Side-chain replacements in an antibody against a DUF6906 domain-containing protein

Our target was a DUF6906 domain-containing protein, with this sequence: MLYHKRREKERRQIMRRGKKPTRKQKIRLGQAGLAPENWLVVKQKANGELIILNKYHDTIRVIPPLAG

The starting antibody Fv, its heavy (H:) and light (L:) chains each numbered sequentially, was: VH: QVQLVQSGAEVKKPGASVKVSCKAFGYTLTNSLIHWVRQAPGQGLEWVGWILYLIGYTRYAQKFQGRVTMTRDTSISTAYMELSRLRSDDTAVYYCARELLYVNKVEISWGQGTMVTVSS VL: DIQMTQSPSSVSASVGDRVTIACQASQYIDNKLNWYQQRPGKAPQLLIYAASNLASGVPSRFSGSGSGTDFTLTINSLQPEDFATYYCQQDLLQVRTFGGGTKLEIK

Computed backbone of the complex, before any changes:
């Protein structure tokens, strides 16, 4: 019981790493045709890619790095 | 195109475990879900689960919760599925499939499948 | 998990025929429905995504329709390579579920 609950909590904590987008990230979301208020940023990679999570559908997507 | 190459066929006894590998060639898997889908002989497709390759987060179909573990080794571009406490009705071809997560593309590539036979 | 019901389970048809395959979800899934084609001995391939969009390289004789709980795959003017098994799949949220499949056989 305790072990199972701990594993679920760890999984939820990984998904809860999503944060509200920063101002620059909101611009990136808008440029990709997405409404920034509907998305959380799970991770921004060093190459500029954004891993994002939809707040309502739990969909996971990636915004590619900016060209050039 | 991503090429996914799976490990070879396995024959197992009931109660054992099996670990199937899925190695990517040509691309990194960092922007991907890696799905595992099985198909028993003469039967339909059954989704087992996925792993979010970059961070290792997983989701499993309820039927497999507690018996399946999906992992990856980012150093060799490889994903794994391990199924424990095997029984005869786990006999199936196990496919890995890579779903690209970019917002501007729809792309799914499949491995060749791995036959797992569970017999007493 | 969301249940997906396909009908019919099999259908016999001739080259040139039009075939319609149905898929029903146990709850509302918006347009989060994909269709896959699996030829004998091969891995499945994506045919249609988001209910009605053809995947890259899929011939225009394939079409998908529907939303909510009821979905249809239509194949116009069947070709020999279309004799395969077809699966619907829901992808609402993070869990996936396949339908039971529809086997399309040559008459």
């Amino acid at each position: 019981m305790l072990y199972h609950k701990r594993r679920e909590k760890e999984r939820r904590q990984i998904m809860r790493r999503g944060k509200k987008p920063t101002r620059k990230q909101k611009i990136r979301l808008g440029q990709a045709g997405l409404a920034p208020e509907n998305w959380l940023v799970v991770k921004q990679k060093a190459n500029g890619e954004l891993i994002i999570l939809n707040k309502y559908h739990d969909t996971i997507r990636v915004i590619p790095p900016l060209a050039g | 195109q991503v090429q996914l190459v799976q490990s070879g066929a396995e024959v197992k006894k009931p109660g054992a475990s099996v670990k199937v590998s899925c190695k990517a060639f040509g691309y990194t898997l960092t922007n991907s879900l890696i799905h595992w889908v099985r198909q028993a002989p003469g039967q339909g497709l059954e989704w087992v689960g996925w792993i979010l390759y970059l961070i290792g987060y997983t989701r499993y179909a309820q039927k497999f919760q507690g018996r399946v573990t999906m992992t990856r080794d980012t150093s060799i571009s490889t994903a794994y599925m391990e199924l424990s406490r095997l029984r005869s009705d786990d006999t199936a071809v196990y496919y890995c499939a890579r779903e690209l997560l970019y917002v501007n593309k729809v792309e799914i590539s499949w491995g060749q499948g791995t036959m797992v036979t569970v017999s007493s | 998990d969301i249940q997906m019901t396909q009908s019919p389970s099999s259908v016999s048809a001739s080259v040139g025929d039009r075939v319609t395959i149905a898929c029903q979800a146990s709850q509302y899934i918006d347009n989060k429905l994909n269709w896959y084609q699996q030829r004998p001995g091969k891995a499945p391939q994506l045919l249609i995504y988001a209910a009605s969009n053809l995947a890259s390289g899929v011939p225009s004789r394939f079409s998908g329709s529907g939303s909510g709980t009821d979905f249809t795959l239509t194949i116009n003017s069947l070709q020999p390579e279309d004799f395969a098994t077809y699966y619907c799949q829901q992808d609402l949220l993070q869990v996936r579920t396949f339908g039971g499949g529809t086997k399309l056989e040559i008459k």

All the structures and binding outcomes here were computed, and none was measured.

The first variant carried N to G at position H:104, in CDR-H3, and its predicted hold on the target was tighter. The asparagine had only brushed target R61 and P64. Glycine made no steady contact, and neighbouring H:V103 lost its contact with target I63, so the contacts did not explain the gain. Perhaps glycine let the loop bend more comfortably. This variant became the parent sequence, on which further replacements were made.

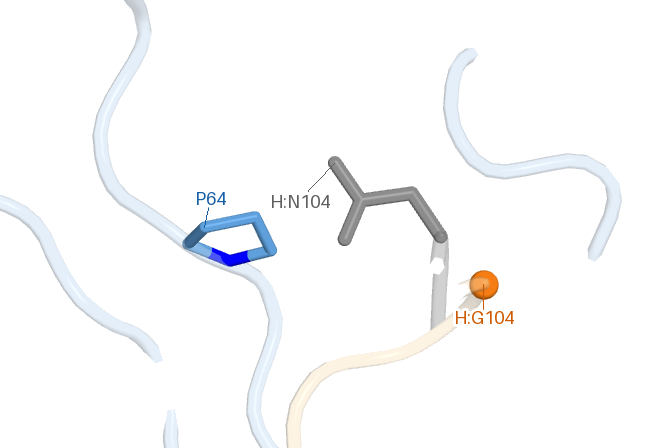
N to G at position H:104 is shown with target P64, with the old side chain gray, the new residue orange and the target blue. Here and below, any dashes link polar atoms that lie close in one sampled model; only those that persist from model to model count as bonds in the text.

Next came Y to F at position H:57 with L to V at position L:93, and the computed call was worse. In the parent sequence, H:Y57 in CDR-H2 had grazed target R17, and L:L93 in CDR-L3 had rested against target H57. One replacement removed a hydroxyl and the other shortened a side chain, but the variant could not be placed reliably on the target, and neither could be blamed alone. Both were discarded.

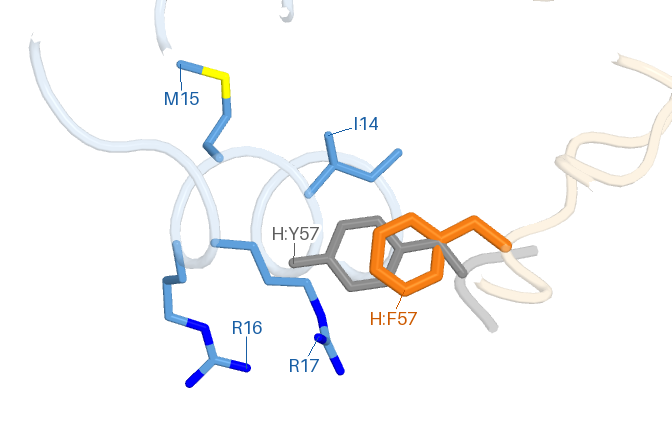
Y to F at position H:57 is shown with target I14, M15, R16 and R17.

L to F at position H:52, together with I to L at position H:55, appeared to improve predicted binding. Both lay in CDR-H2. Leucine at H:52 had touched only target I60, whereas phenylalanine reached I51 as well. H:55 stayed peripheral, still skimming target V42 but no longer R17, and H:T30 lost a hydrogen bond to target K45. A ring spanning two nonpolar strand residues was the likelier source of the gain, though it was not tested alone. Both replacements entered the parent sequence.

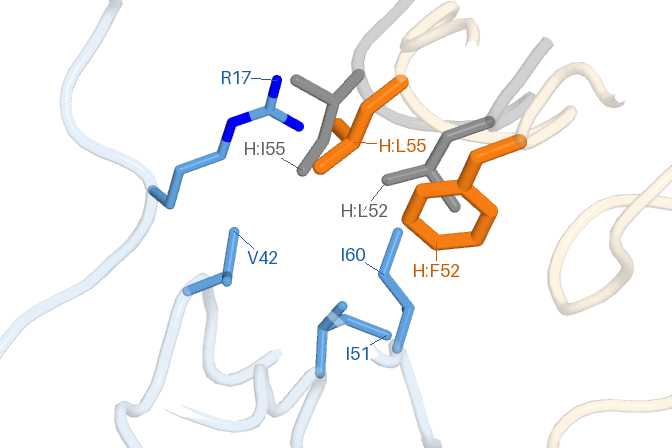
L to F at position H:52 and I to L at position H:55 are shown with target R17, V42, I51 and I60.

The binder was then altered by F to W at position H:52 and Y to H at position H:102, and its modelled grip loosened greatly. The phenylalanine had covered target I51 and I60, while H:Y102 in CDR-H3 had hydrogen-bonded to target E49 and lain against E49, V62 and P64. No trustworthy arrangement emerged for the variant. Tryptophan may have been too bulky, or histidine too small and polar. The parent sequence stood.

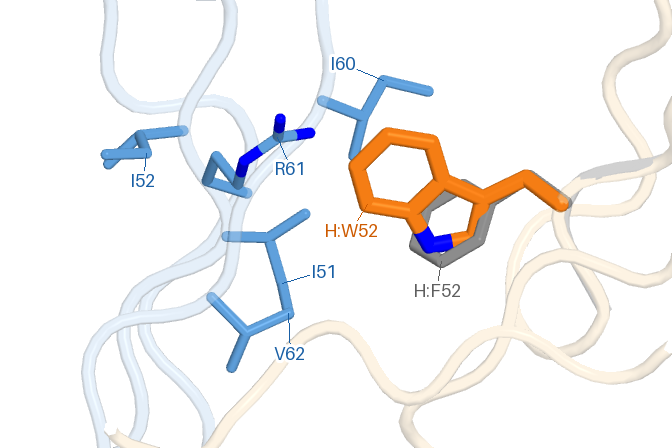
F to W at position H:52 is laid onto the parent sequence's pose, with target I51, I60, R61 and V62.

The variant with Y to W at position H:102 and L to I at position L:93 brought no real gain or loss in predicted binding. Tryptophan kept the contacts with target V62 and P64 but gave up those with E49, including the hydrogen bond. Isoleucine settled against target H57, which leucine had only grazed in this parent sequence. A large ring may have sufficed at H:102, or the two effects may have cancelled. Neither replacement was kept.

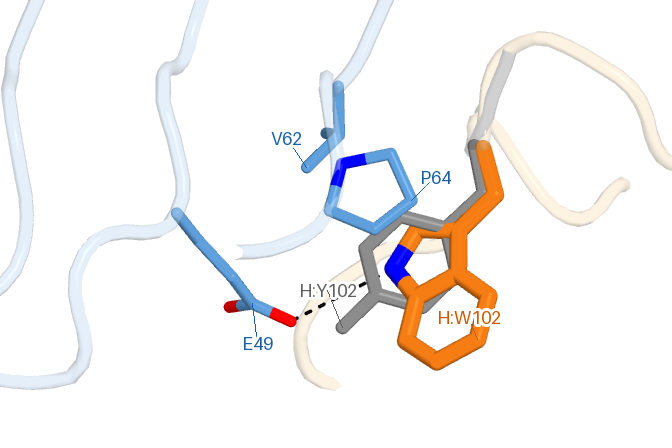
Y to W at position H:102 is shown with target E49, V62 and P64.

With F to R at position H:52, the predicted hold was far looser. Phenylalanine had sat on target I51 and I60, and the arginine variant had no dependable bound structure. Because this replacement came alone, we could pin the loss on it. Presumably a charged group was a poor partner for two isoleucines, which offer nothing to repay the cost of shedding its water. Phenylalanine stayed.

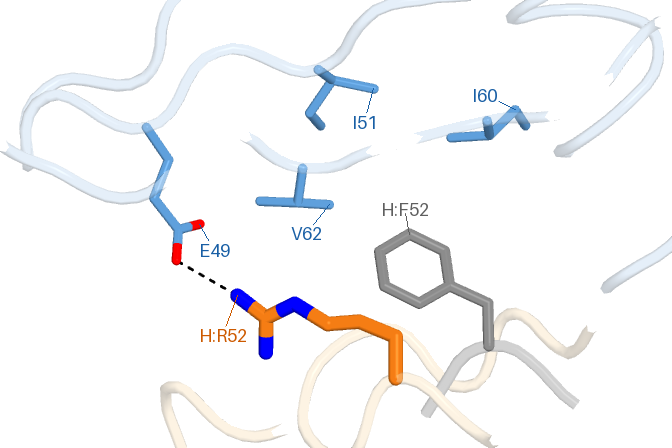
F to R at position H:52 is shown with target E49, I51, I60 and V62.

For Q to S at position L:94, in CDR-L3, the computed call was far better. Glutamine had simply leaned on target D58. Serine hydrogen-bonded to both the side chain and the backbone of D58, made a backbone-to-backbone hydrogen bond with target H57, and fitted against D58 and T59. Its short side chain probably let the two backbones approach while putting a hydroxyl within reach of the aspartate. Serine joined the parent sequence.

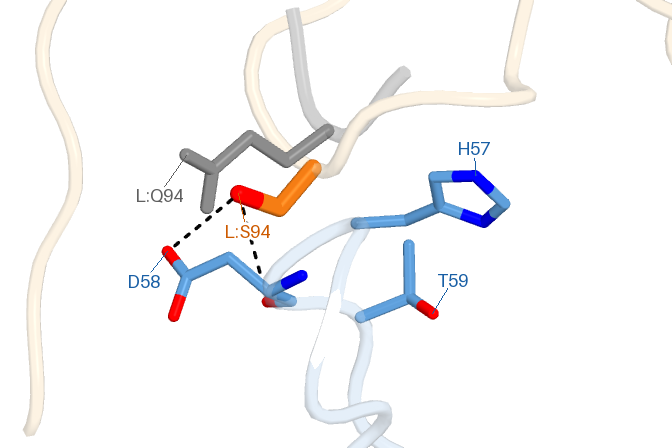
Q to S at position L:94 is shown with target H57, D58 and T59.

S to N at position L:94 appeared to impair predicted binding. Asparagine preserved the hydrogen bonds to the backbone of target H57 and D58, and still touched D58 and T59, but the bond to the D58 side chain was gone. Being polar was apparently not enough, since the donor also had to sit in the right place. Serine was retained.

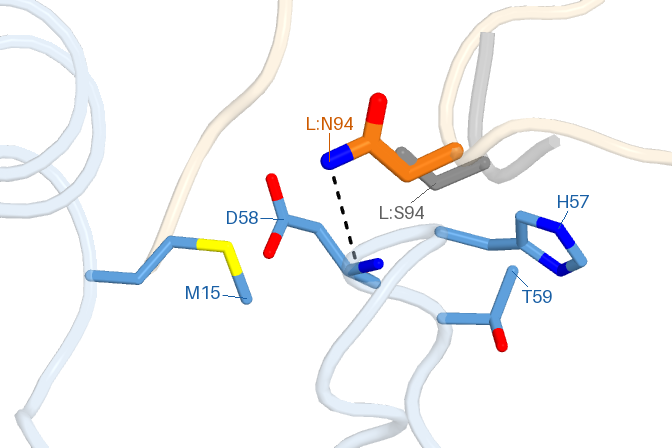
S to N at position L:94 is shown with target M15, H57, D58 and T59.

When the binder was altered by L to M at position H:101, in CDR-H3, its modelled grip loosened. Leucine had nestled along target I60, R61 and V62, with backbone hydrogen bonds to R61 and V62. Methionine kept only the packing against R61 and the backbone bond with V62. Both side chains are nonpolar, so the difference suggested that leucine's branched shape suited this strand. The parent sequence kept it.

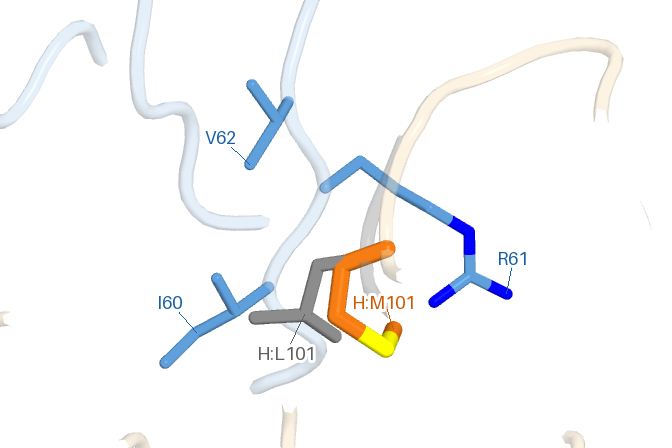
L to M at position H:101 is shown with target I60, R61 and V62.

The variant with Y to E at position H:57 and L to W at position H:101 was one to drop, predicted to bind far worse. The tyrosine had made only glancing contact with target V42 and I60, whereas the leucine had engaged I60 through V62. The new complex was too uncertain to read contacts from. Tryptophan might have crowded the paired backbones apart, but the added negative charge could also have contributed.

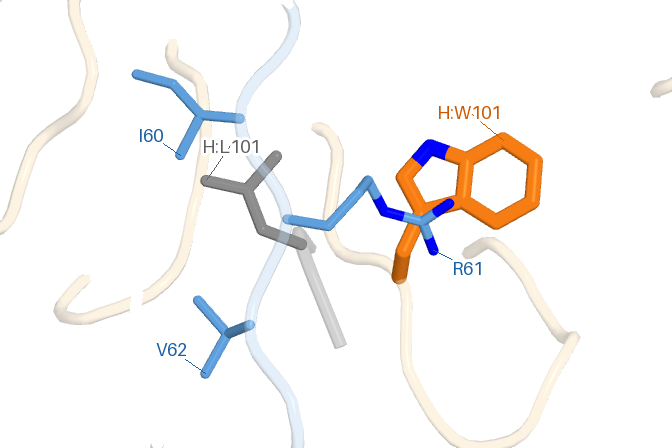
L to W at position H:101 is laid onto the parent sequence's pose, with target I60, R61 and V62.

After L to Y at position L:93, the predicted hold was neither appreciably tighter nor looser. Tyrosine lay against target H57, just as leucine had. The larger ring found no additional partner, which suggested a position with room to spare and little to reward filling it. The parent sequence was unchanged.

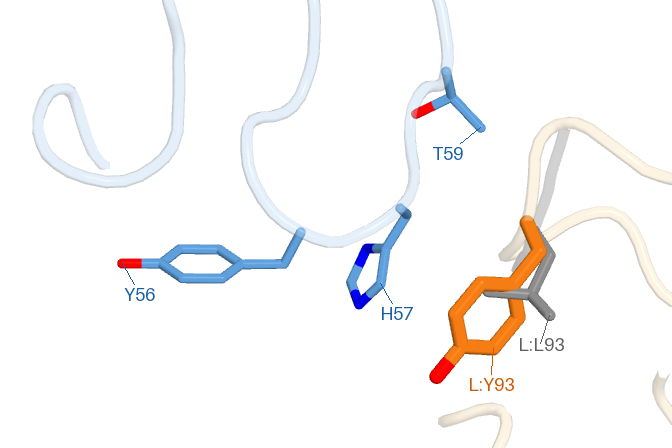
L to Y at position L:93 is shown with target Y56, H57 and T59.

For L to T at position L:93, the computed call was about the same. Leucine's packing against target H57 gave way to faint contact with H57 and T59, and L:S94 lost its hydrogen bond to the backbone of target D58. Neither interaction therefore seemed essential. With nothing gained, leucine remained.

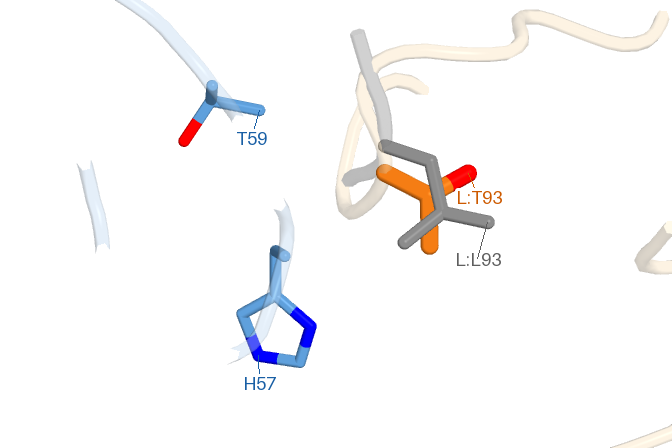
L to T at position L:93 is shown with target H57 and T59.

Y to R at position H:57, with S to G at position L:94, appeared to impair predicted binding severely. Where tyrosine had skimmed target V42 and I60, arginine put a positive charge near target R17. Glycine lost serine's hydrogen bonds and only brushed target H57, D58 and T59, while L:L92 also came away from H57. Charge repulsion and the lost bonds were both plausible causes, and this variant could not separate them. It was set aside.

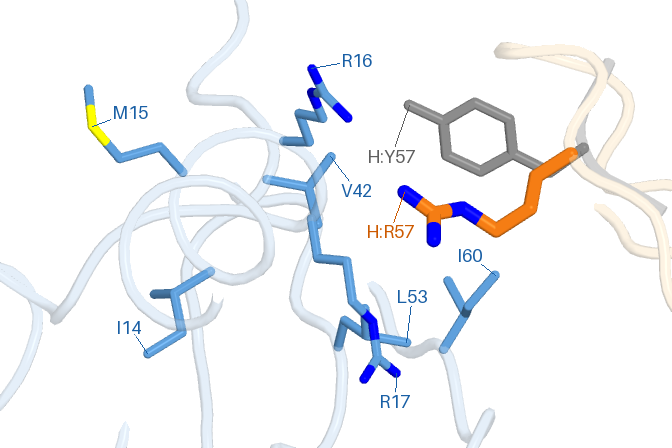
Y to R at position H:57 is shown with target residues including R17, V42 and I60.

The binder was next altered by N to Y at position H:31, in CDR-H1, and its modelled grip loosened. Asparagine had hydrogen-bonded to target E49 and touched V62. Tyrosine kept both interactions, adding a hydrogen bond to target K45 and packing against E49, but H:L54 lost its contact with target I51. The ring may have won local contacts at the expense of the fit next door. Asparagine stayed.

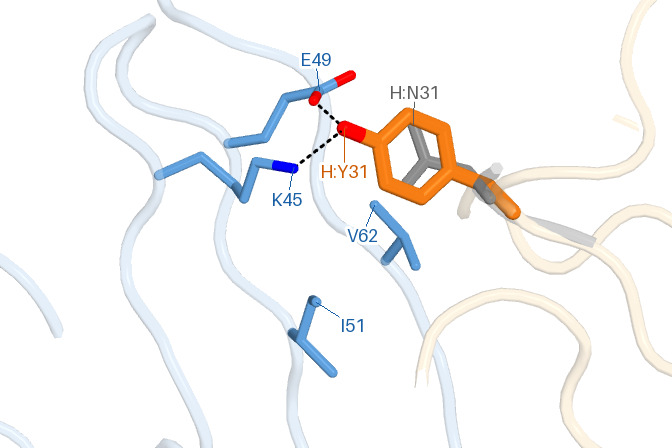
N to Y at position H:31 is shown with target K45, E49, I51 and V62.

The variant with N to W at position H:31 and L to V at position H:55 was dropped, with far worse predicted binding. The asparagine had engaged target E49 and V62, and the leucine had scarcely reached V42. The variant's position on the target was uncertain. Given the tyrosine result, excess bulk at H:31 was a reasonable suspect, although valine could not be cleared.

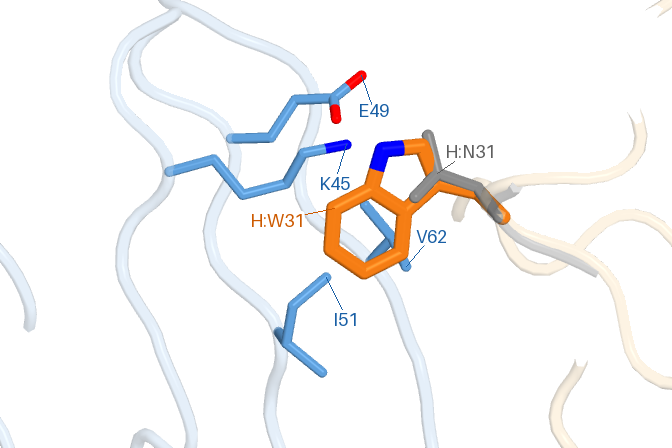
N to W at position H:31 is laid onto the parent sequence's pose, with target K45, E49, I51 and V62.

With L to D at position H:101 and G to D at position H:104, the predicted hold was far looser. Leucine had covered target I60 through V62, and glycine had lightly touched R61. Two aspartates might seem good partners for that arginine, yet no credible bound structure resulted. Losing nonpolar cover, burying charge or restricting the loop could each have been responsible. Neither replacement was kept.

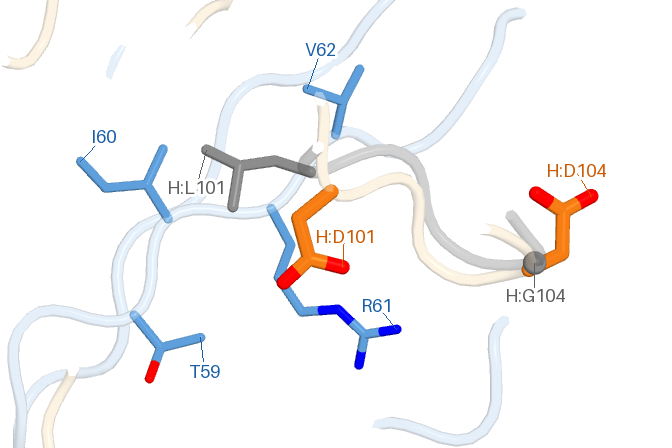
L to D at position H:101 and G to D at position H:104 are shown with target T59, I60, R61 and V62.

The best design overall thus carried H:F52, H:L55, H:G104 and L:S94. It ranked far above the start, with a confidently predicted interface, and its sequence was: VH: QVQLVQSGAEVKKPGASVKVSCKAFGYTLTNSLIHWVRQAPGQGLEWVGWIFYLLGYTRYAQKFQGRVTMTRDTSISTAYMELSRLRSDDTAVYYCARELLYVGKVEISWGQGTMVTVSS VL: DIQMTQSPSSVSASVGDRVTIACQASQYIDNKLNWYQQRPGKAPQLLIYAASNLASGVPSRFSGSGSGTDFTLTINSLQPEDFATYYCQQDLLSVRTFGGGTKLEIK

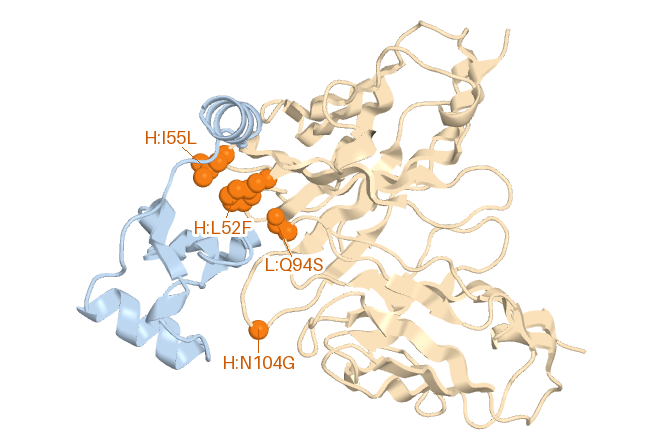
The whole final complex is shown with the target pale blue, the binder pale orange and the side chains that differ from the start as orange spheres.

So what did this target want from a binder? The predictions favored well-fitted nonpolar side chains over target I51, I60 and V62, with phenylalanine at H:52 and leucine at H:101, supported by H:W50 and H:L54. The backbones of H:L101 and H:V103 paired with target V62, a large aromatic ring at H:102 covered V62 and P64, and glycine was preferred to asparagine at H:104. The polar sites favored compact partners: serine at L:94 for target D58, which also formed a salt bridge with H:R59, and asparagine at H:31 for target E49. L:93 accepted quite different side chains.

The predictions argued against arginine at H:52, methionine at H:101, a large ring at H:31 and amide side chains at L:94. Less certainly, because these replacements came in pairs, they also disfavored tryptophan at H:52 or H:101 and charge at H:57, H:101 or H:104.